# Binder substitutions against a Listeria putative minor capsid protein

The target is a putative minor capsid protein from Listeria.

Target sequence: MMIFKVPKKSLIDSFIYEEYQGEDDFQNAIYAEPVTVEFARIDRTPQFSRGASETRLIANATIYTYKQHTTNFTEFKALSRVKYDGITSIIQAAPTYKNPYKNELWSCELKVL

Starting binder: SRERMRRLMEEAGEVFFNTYLAIAPGVIEEGVDKGHSDQEGHDEKMRLARAKAMAWLEAALAA

The predicted pose of the binder on its target:
Amino acid sequence: MMIFKVPKKSLIDSFIYEEYQGEDDFQNAIYAEPVTVEFARIDRTPQFSRGASETRLIANATIYTYKQHTTNFTEFKALSRVKYDGITSIIQAAPTYKNPYKNELWSCELKVL
Amino acid sequence: SRERMRRLMEEAGEVFFNTYLAIAPGVIEEGVDKGHSDQEGHDEKMRLARAKAMAWLEAALAA
Repeated sequence: MMIFKVPKKSLIDSFIYEEYQGEDDFQNAIYAEPVTVEFARIDRTPQFSRGASETRLIANATIYTYKQHTTNFTEFKALSRVKYDGITSIIQAAPTYKNPYKNELWSCELKVL
Repeated sequence: SRERMRRLMEEAGEVFFNTYLAIAPGVIEEGVDKGHSDQEGHDEKMRLARAKAMAWLEAALAA
């Protein structure tokens, strides 16, 4: 069965990732050392929910990462900081997805605000 | 030729990825509303994007 790969040349973006480590005794967030993540794709289109009761901003951008191409790929954690375009954003959700044909980790999509 | 096939495979990969990116919000949200897992919704997005890329490739090879 033919399985298409994500073109690495389409992964033109990079960002800095600072993983959330919990909180200190004063409820201040603790972040790990910054890690540079390259070969990602940042879709800067805001994403809104389409609910019956209200429209809600879910993410200012979505960052796509792929295990086969993205440097320092990890299962990125919610509440962590990401930095790109000179701004700092917080990961609201970072679902991971497996390759349906090989049952192995394939991607992580970061919803950031 | 081998060069033509290489280019067509690369272009099909771009069709796949662009289709995949365009589908993302609606397919996953609809599946979750019906009780499907996030992974099941992503699998369907992958399937739809692959189908589009295969159709494109088949048409290009026939030309």

All structures and binding effects described here are computed predictions rather than measurements.

## Round 1: D43F

Asp43, on the binder's second helix, rests against target Pro100. Would an aromatic ring serve better there?

Result: D43F is predicted to bind worse, so the start remains the working design. Phe43 reaches only the same proline, while binder Tyr20 loses target Tyr64. The ring seems to add bulk without finding new partners.

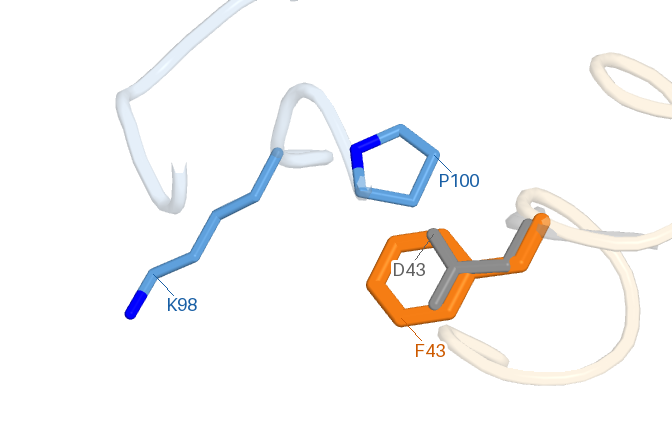
D43F, with the old side chain gray, the new one orange, and target Lys98 and Pro100 blue. Throughout, dashed lines are the polar contacts of just the one model drawn; the text counts only contacts that most of the models share.

## Round 2: E14Y+F17I+Y20R

On the first helix, Glu14 forms a salt bridge with target Lys9, Phe17 lies against target Val6, Pro7 and Tyr66, and Tyr20 hydrogen-bonds to target Glu109. What happens when all three change?

Result: The calculation strongly disfavors the variant and cannot place it reliably. Removing two rings and a charge pair may dismantle this patch, though no single substitution can be blamed.

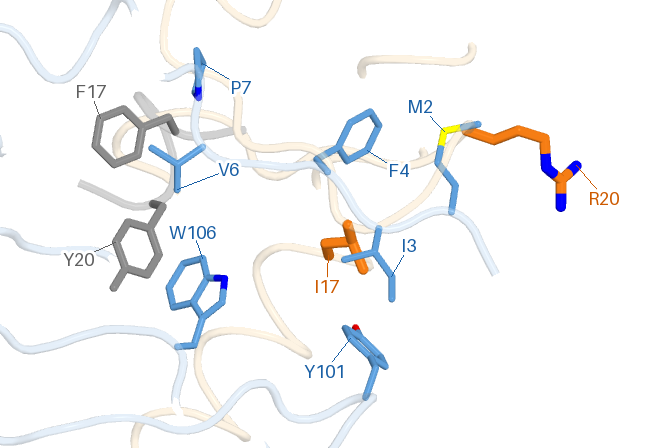
F17I and Y20R overlaid on the earlier pose, near target Val6, Pro7 and Trp106.

## Round 3: Q39E+M46Y

Gln39 hydrogen-bonds to the backbone of target Lys98, and Met46 touches target Pro100 and Trp106. How do an acid and a tyrosine compare?

Result: The pair is predicted to bind better and becomes the working design. Glu39 merely grazes target Tyr97, but Tyr46 keeps methionine's partners and adds target Tyr101 and a hydrogen bond to Asn99. That broader contact may outweigh the loss at position 39.

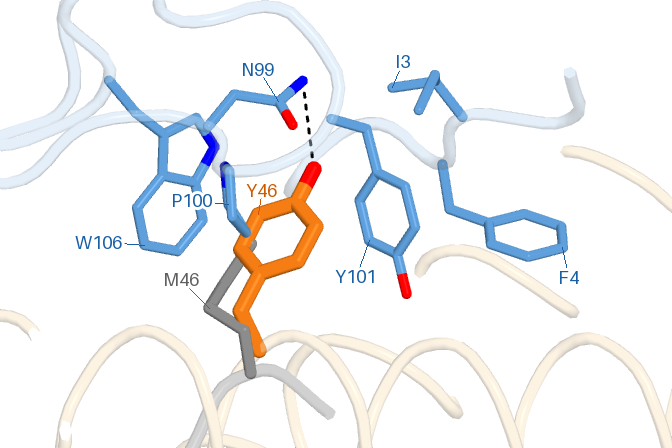
M46Y beside target Asn99, Pro100, Tyr101 and Trp106.

## Round 4: F17W+L21F

Phe17 sits among target Val6, Pro7, Ser10 and Tyr66, while Leu21 touches target Arg41. Are larger side chains useful here?

Result: Affinity is expected to fall sharply. Trp17 hydrogen-bonds to the target backbone at Phe4 and Lys5, and Phe21 adds target Tyr64 and Tyr66. However, the binder shifts, and its Met9, Glu14 and Phe16 lose contacts, which may cost more than the rings gain.

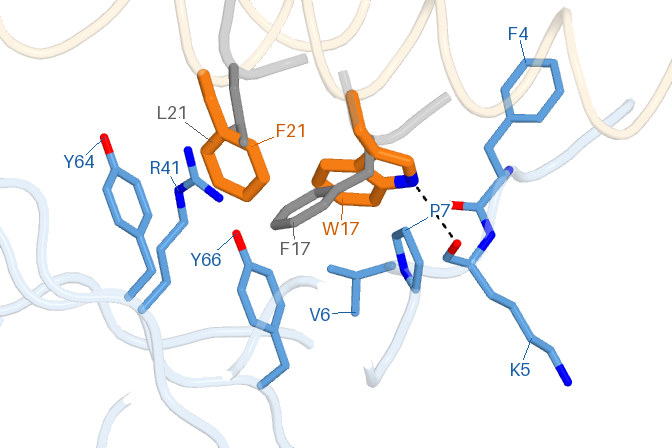
F17W+L21F with target Phe4, Lys5, Arg41, Tyr64 and Tyr66.

## Round 5: E30R+Y46F

Glu30 has no lasting target contact, whereas Tyr46 hydrogen-bonds to target Asn99. What follows from reversing the former's charge and removing the latter's hydroxyl?

Result: Predicted binding is about the same, and the working design stands. Arg30 finds no partner, and Phe46 retains the packing without the hydrogen bond, suggesting that the ring matters more than its hydroxyl.

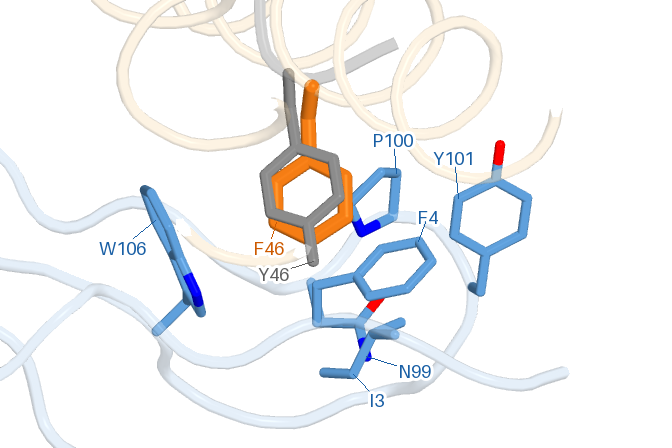
Y46F against target Ile3, Asn99, Pro100, Tyr101 and Trp106.

## Round 6: Y46I+R50I

Tyr46 covers the target's Asn99 to Tyr101 stretch, and binder Arg50 touches that Tyr101 and hydrogen-bonds to the backbone of target Met2. Can isoleucines do these jobs?

Result: The calculation disfavors them. Ile46 gains target Met2 but gives up Asn99 and Tyr101, and Ile50 keeps only target Phe4. These short, nonpolar side chains probably suffer from lost reach and hydrogen bonding.

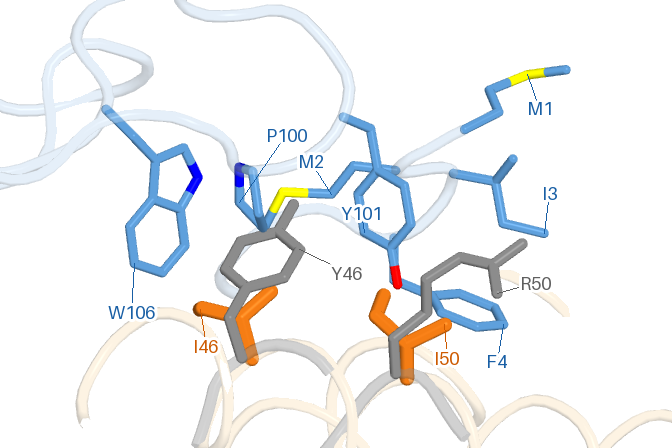
Y46I+R50I near target Met2, Phe4, Pro100 and Tyr101.

## Round 7: F17W+L21F+E39Q

Phe17 and Leu21 both touch target Arg41, and Glu39 brushes target Tyr97. How do the larger rings fare with glutamine restored at 39?

Result: This variant is predicted to bind far worse. Gln39 regains its bond to target Lys98, but binder Met9, Glu14 and Phe16 lose the same contacts as in round 4, pointing again to the paired rings.

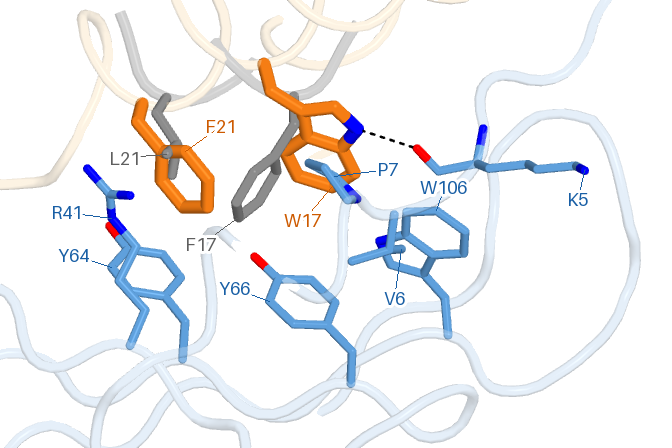
F17W and L21F among target Lys5, Arg41, Tyr64, Tyr66 and Trp106.

## Round 8: F17Y

Phe17 contacts target Val6, Pro7, Ser10, Leu11, Arg41 and Tyr66. What does adding a hydroxyl do?

Result: F17Y is expected to enhance affinity and is carried forward. Tyr17 hydrogen-bonds to target Tyr66 while keeping most of the packing. That bond plausibly offsets the loss of its Leu11 and Arg41 contacts and of binder Tyr20's bond to target Glu109.

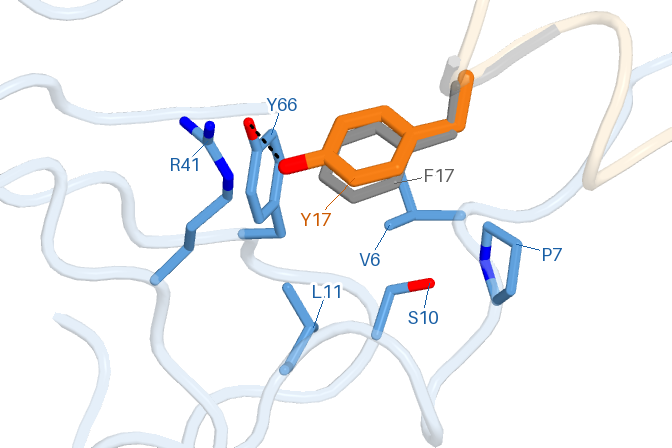
F17Y with target Val6, Pro7, Ser10 and Tyr66.

## Round 9: L21F

Leu21 touches only target Arg41. How does phenylalanine perform as a lone substitution?

Result: It is strongly disfavored by the calculation. Phe21 adds target Tyr64 and Tyr66, but the binder moves, separating its Glu14 from target Pro7 and its Phe16 from target Trp106. In this background, the ring apparently fits at the expense of other contacts.

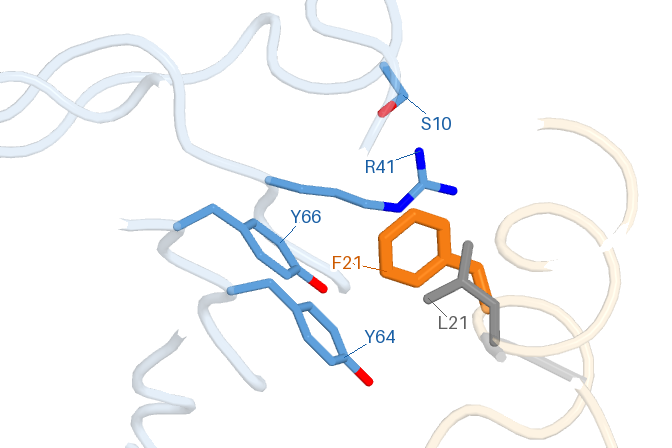
L21F beside target Arg41, Tyr64 and Tyr66.

## Round 10: L21F+E29Q+Y46M

Leu21 leans on target Arg41, Glu29 has no steady partner, and Tyr46 engages target Asn99 to Tyr101 and Trp106. What if L21F comes with a neutral amide at 29 and methionine back at 46?

Result: The trio is predicted to bind far better and becomes the working design. The binder shifts, with Phe21 against target Arg41, Tyr64 and Tyr66. Gln29 hydrogen-bonds to target Gln47 and the Phe48 backbone, while Met46 only skims target Ile3. Binder Tyr17 trades its bond to target Tyr66 for one to the Phe4 backbone.

Since L21F alone is disfavored, the substitutions probably cooperate. Gln29 may anchor the shifted pose, and removing Tyr46 may free the binder to settle into it.

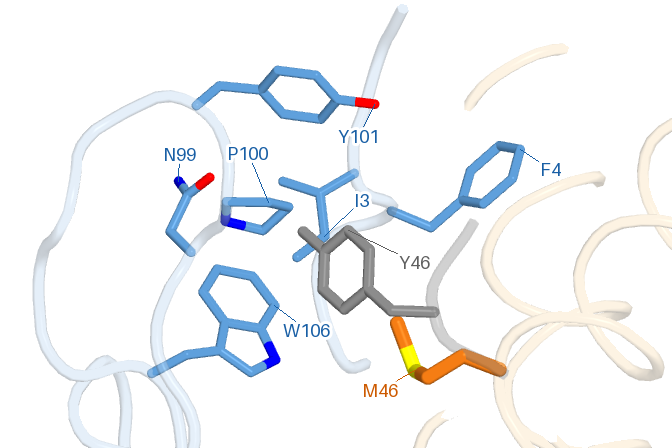
Y46M near target Ile3, Asn99, Pro100 and Tyr101.

## Round 11: I28S+D33S+R50A

Ile28 now touches target Gln47, and Asp33 forms a salt bridge with target Arg50. The binder's own Arg50 bonds to the backbone of target Met2. Will smaller residues do?

Result: Predicted binding is far worse, with no dependable pose. Giving up packing, a charge pair and a hydrogen bond together is probably too costly.

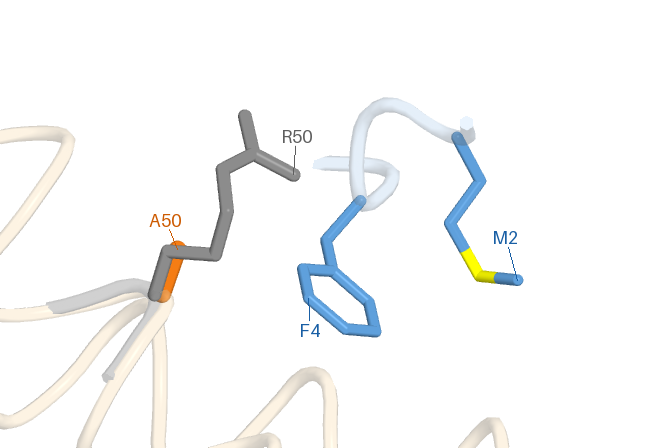
R50A superimposed on the earlier pose, with target Met2 and Phe4.

## Round 12: K45N

Lys45 forms a salt bridge with target Glu109. How does a shorter, neutral side chain compare?

Result: K45N is expected to reduce affinity greatly. Asn45 has no stable contact, and binder Gln29 and Asp33 both lose target Arg50. Lysine's charge and reach appear to steady the interface well beyond position 45.

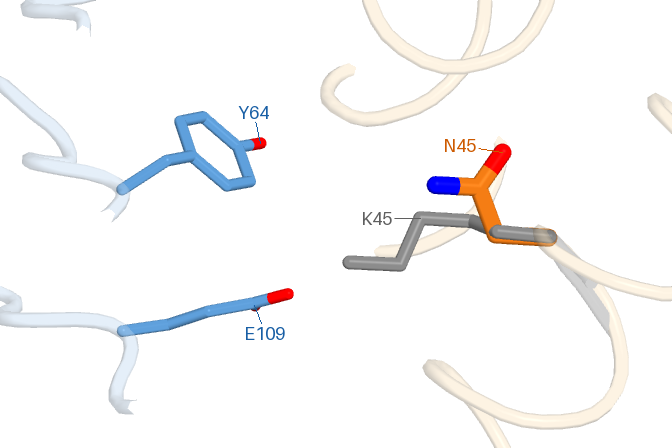
K45N with target Tyr64 and Glu109.

## Round 13: Y17F+I28S+D33E

Tyr17 hydrogen-bonds to target Phe4 and Trp106, Ile28 meets target Gln47, and Asp33 pairs with target Arg50. What comes of trimming the first two and lengthening the acid?

Result: The calculation heavily disfavors the set and leaves its placement uncertain. Lost hydrogen bonds and packing are plausible causes, but their shares cannot be separated.

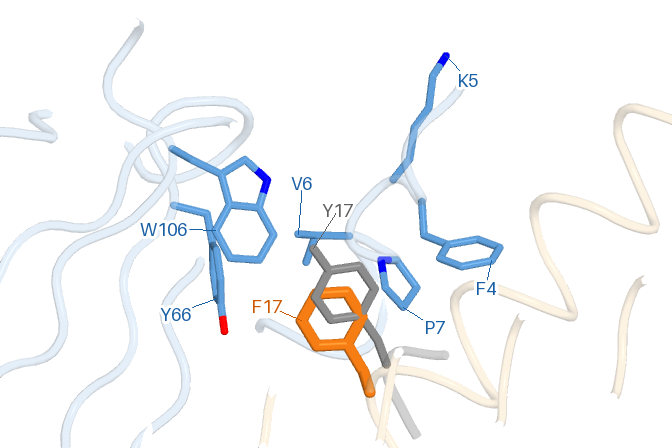
Y17F among target Phe4, Pro7, Tyr66 and Trp106.

## Round 14: Q29G+V32I

Gln29 engages target Gln47, Phe48 and Arg50, and Val32 rests on target Ile58. What if one side chain disappears and the other grows?

Result: The variant is predicted to bind much worse. Gly29 makes no lasting contact, Ile32 only grazes target Arg50, and binder Asp33 loses its salt bridge. This part of the helix seems to loosen its grip, perhaps helped by glycine's flexibility.

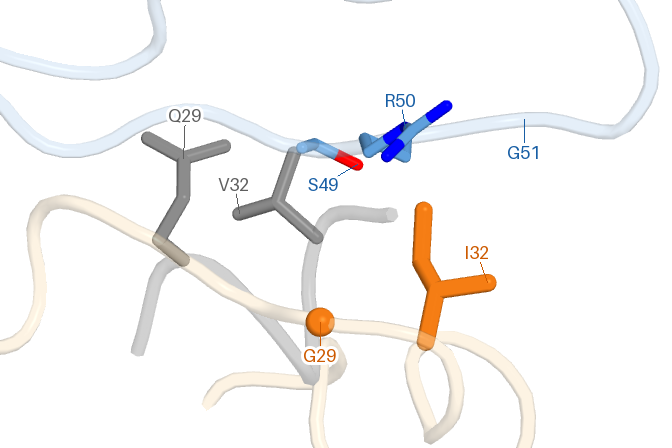
Q29G+V32I near target Ser49, Arg50 and Gly51, with the old binder overlaid on the new pose.

## Round 15: E39R+R50V

Glu39 lightly touches target Tyr97, and binder Arg50 bonds to the backbone of target Met2. What is the effect of gaining one arginine and losing the other?

Result: A large drop in affinity is expected, and no reliable pose emerges. Valine's side chain cannot make the bond to Met2, though the charge reversal at 39 could also contribute.

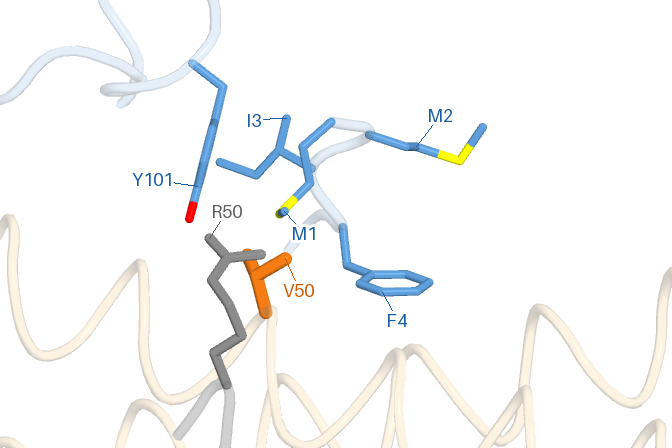
R50V beside target Met2, Phe4 and Tyr101.

## Round 16: Y17F+D38Y

Tyr17 bonds to target Phe4 and Trp106, while Asp38 touches target Pro95, bonds through its backbone to Tyr97 and pairs with Lys111. Can aromatic packing stand in for these polar links?

Result: The pair is strongly disfavored by the calculation. Both rings lie against the target, but their positions lose the hydrogen bonds and salt bridge, suggesting that packing alone is insufficient.

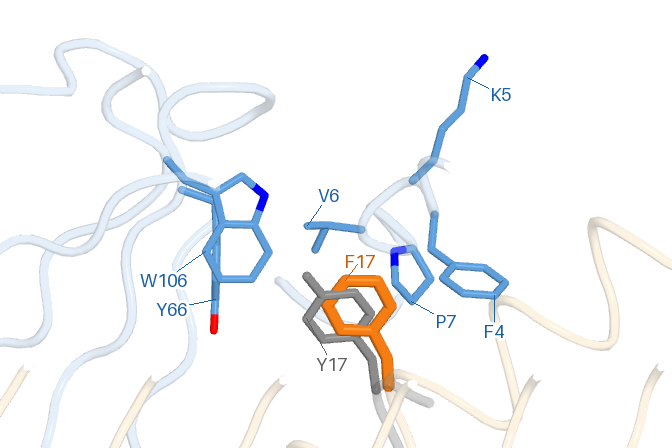
Y17F against target Phe4, Lys5, Val6, Pro7 and Trp106.

## Round 17: Y20E+I28S+A60V

Tyr20 touches target Tyr64 and again bonds to Glu109, Ile28 contacts target Gln47, and Ala60 has no steady partner. How do an acid, a serine and a valine fare?

Result: They are predicted to bind far worse, without a trustworthy pose. Glu20 might repel target Glu109, but I28S also appears in two other strongly disfavored variants, so the cause remains open.

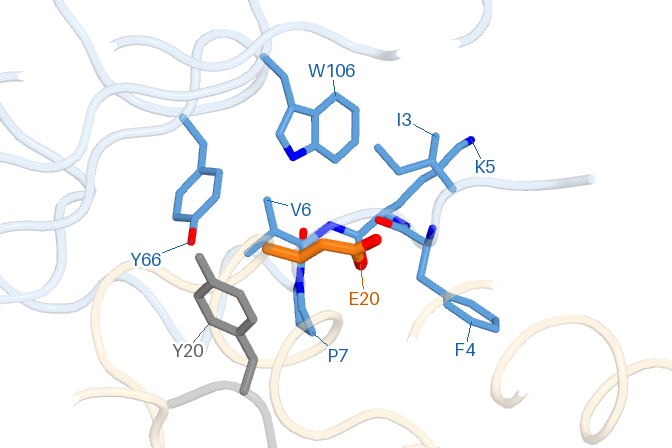
Y20E placed on the earlier pose, near target Phe4, Tyr66 and Trp106.

## Round 18: D38F

Asp38 sits by target Pro95 and Tyr97, pairing its charge with Lys111. What does a ring do here when binder Tyr17 is left intact?

Result: D38F is expected to reduce affinity steeply. Phe38 keeps the backbone bond and contacts target Ala93, Pro95 and Lys111, but the salt bridge goes, as does binder Asp33's with target Arg50. Negative charge seems more valuable here than added surface.

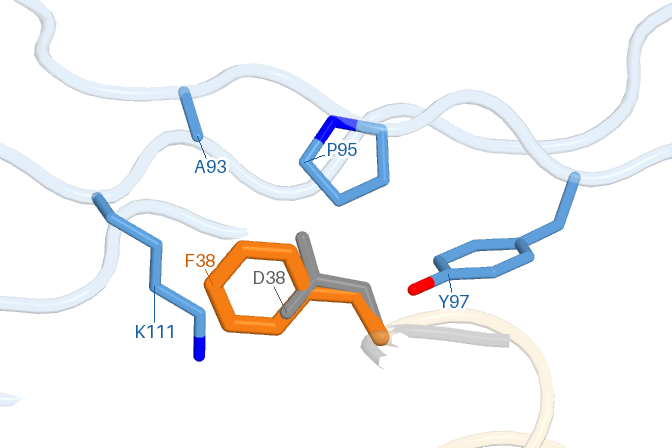
D38F with target Ala93, Pro95, Tyr97 and Lys111.

## Round 19: F21D+M54L

Phe21 lies against target Arg41, Tyr64 and Tyr66, and Met54 just reaches target Phe4. Would an acid near that arginine, together with leucine at 54, suit the site?

Result: The calculation strongly disfavors the pair and settles on no clear pose. Losing the aromatic packing is the likelier cause, although M54L is not tested separately.

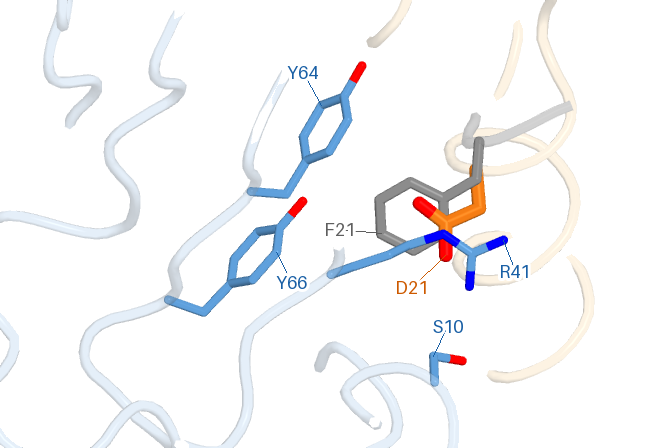
F21D overlaid on the earlier pose, with target Arg41, Tyr64 and Tyr66.

## What the predictions favor

The best design is that of round 10, which differs from the start by F17Y+L21F+E29Q+Q39E and is predicted to bind far better.

Final sequence: SRERMRRLMEEAGEVFYNTYFAIAPGVIQEGVDKGHSDEEGHDEKMRLARAKAMAWLEAALAA

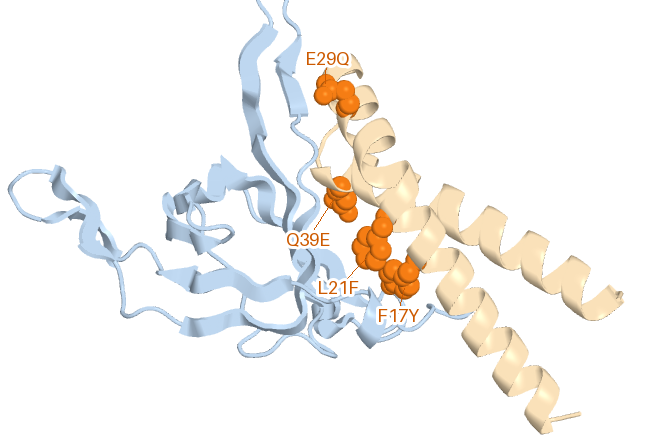
The final complex, with the target pale blue, the binder pale orange and side chains that differ from the start as orange spheres.

On the binder's first helix, the predictions favor an aromatic cluster: tyrosine at 17 to pack and hydrogen-bond along the target's Phe4 to Pro7 loop, tyrosine at 20 for target Tyr64 and Glu109, and phenylalanine at 21 for target Arg41, Tyr64 and Tyr66. Phe21 is favored only in company with Met46 and Gln29, the latter bonding to the target strand at Gln47 and Phe48.

Around this cluster, they favor complementary charges. Single substitutions support binder Lys45 opposite target Glu109 and binder Asp38 opposite target Lys111. The case for keeping binder Ile28 and Val32 for packing, Asp33 for its salt bridge and Arg50 for its hydrogen bond rests on combined changes.

The predictions argue against exchanging these charge pairs for neutral or bulky residues, stripping rings from the cluster, or enlarging positions 17 and 21 without support elsewhere.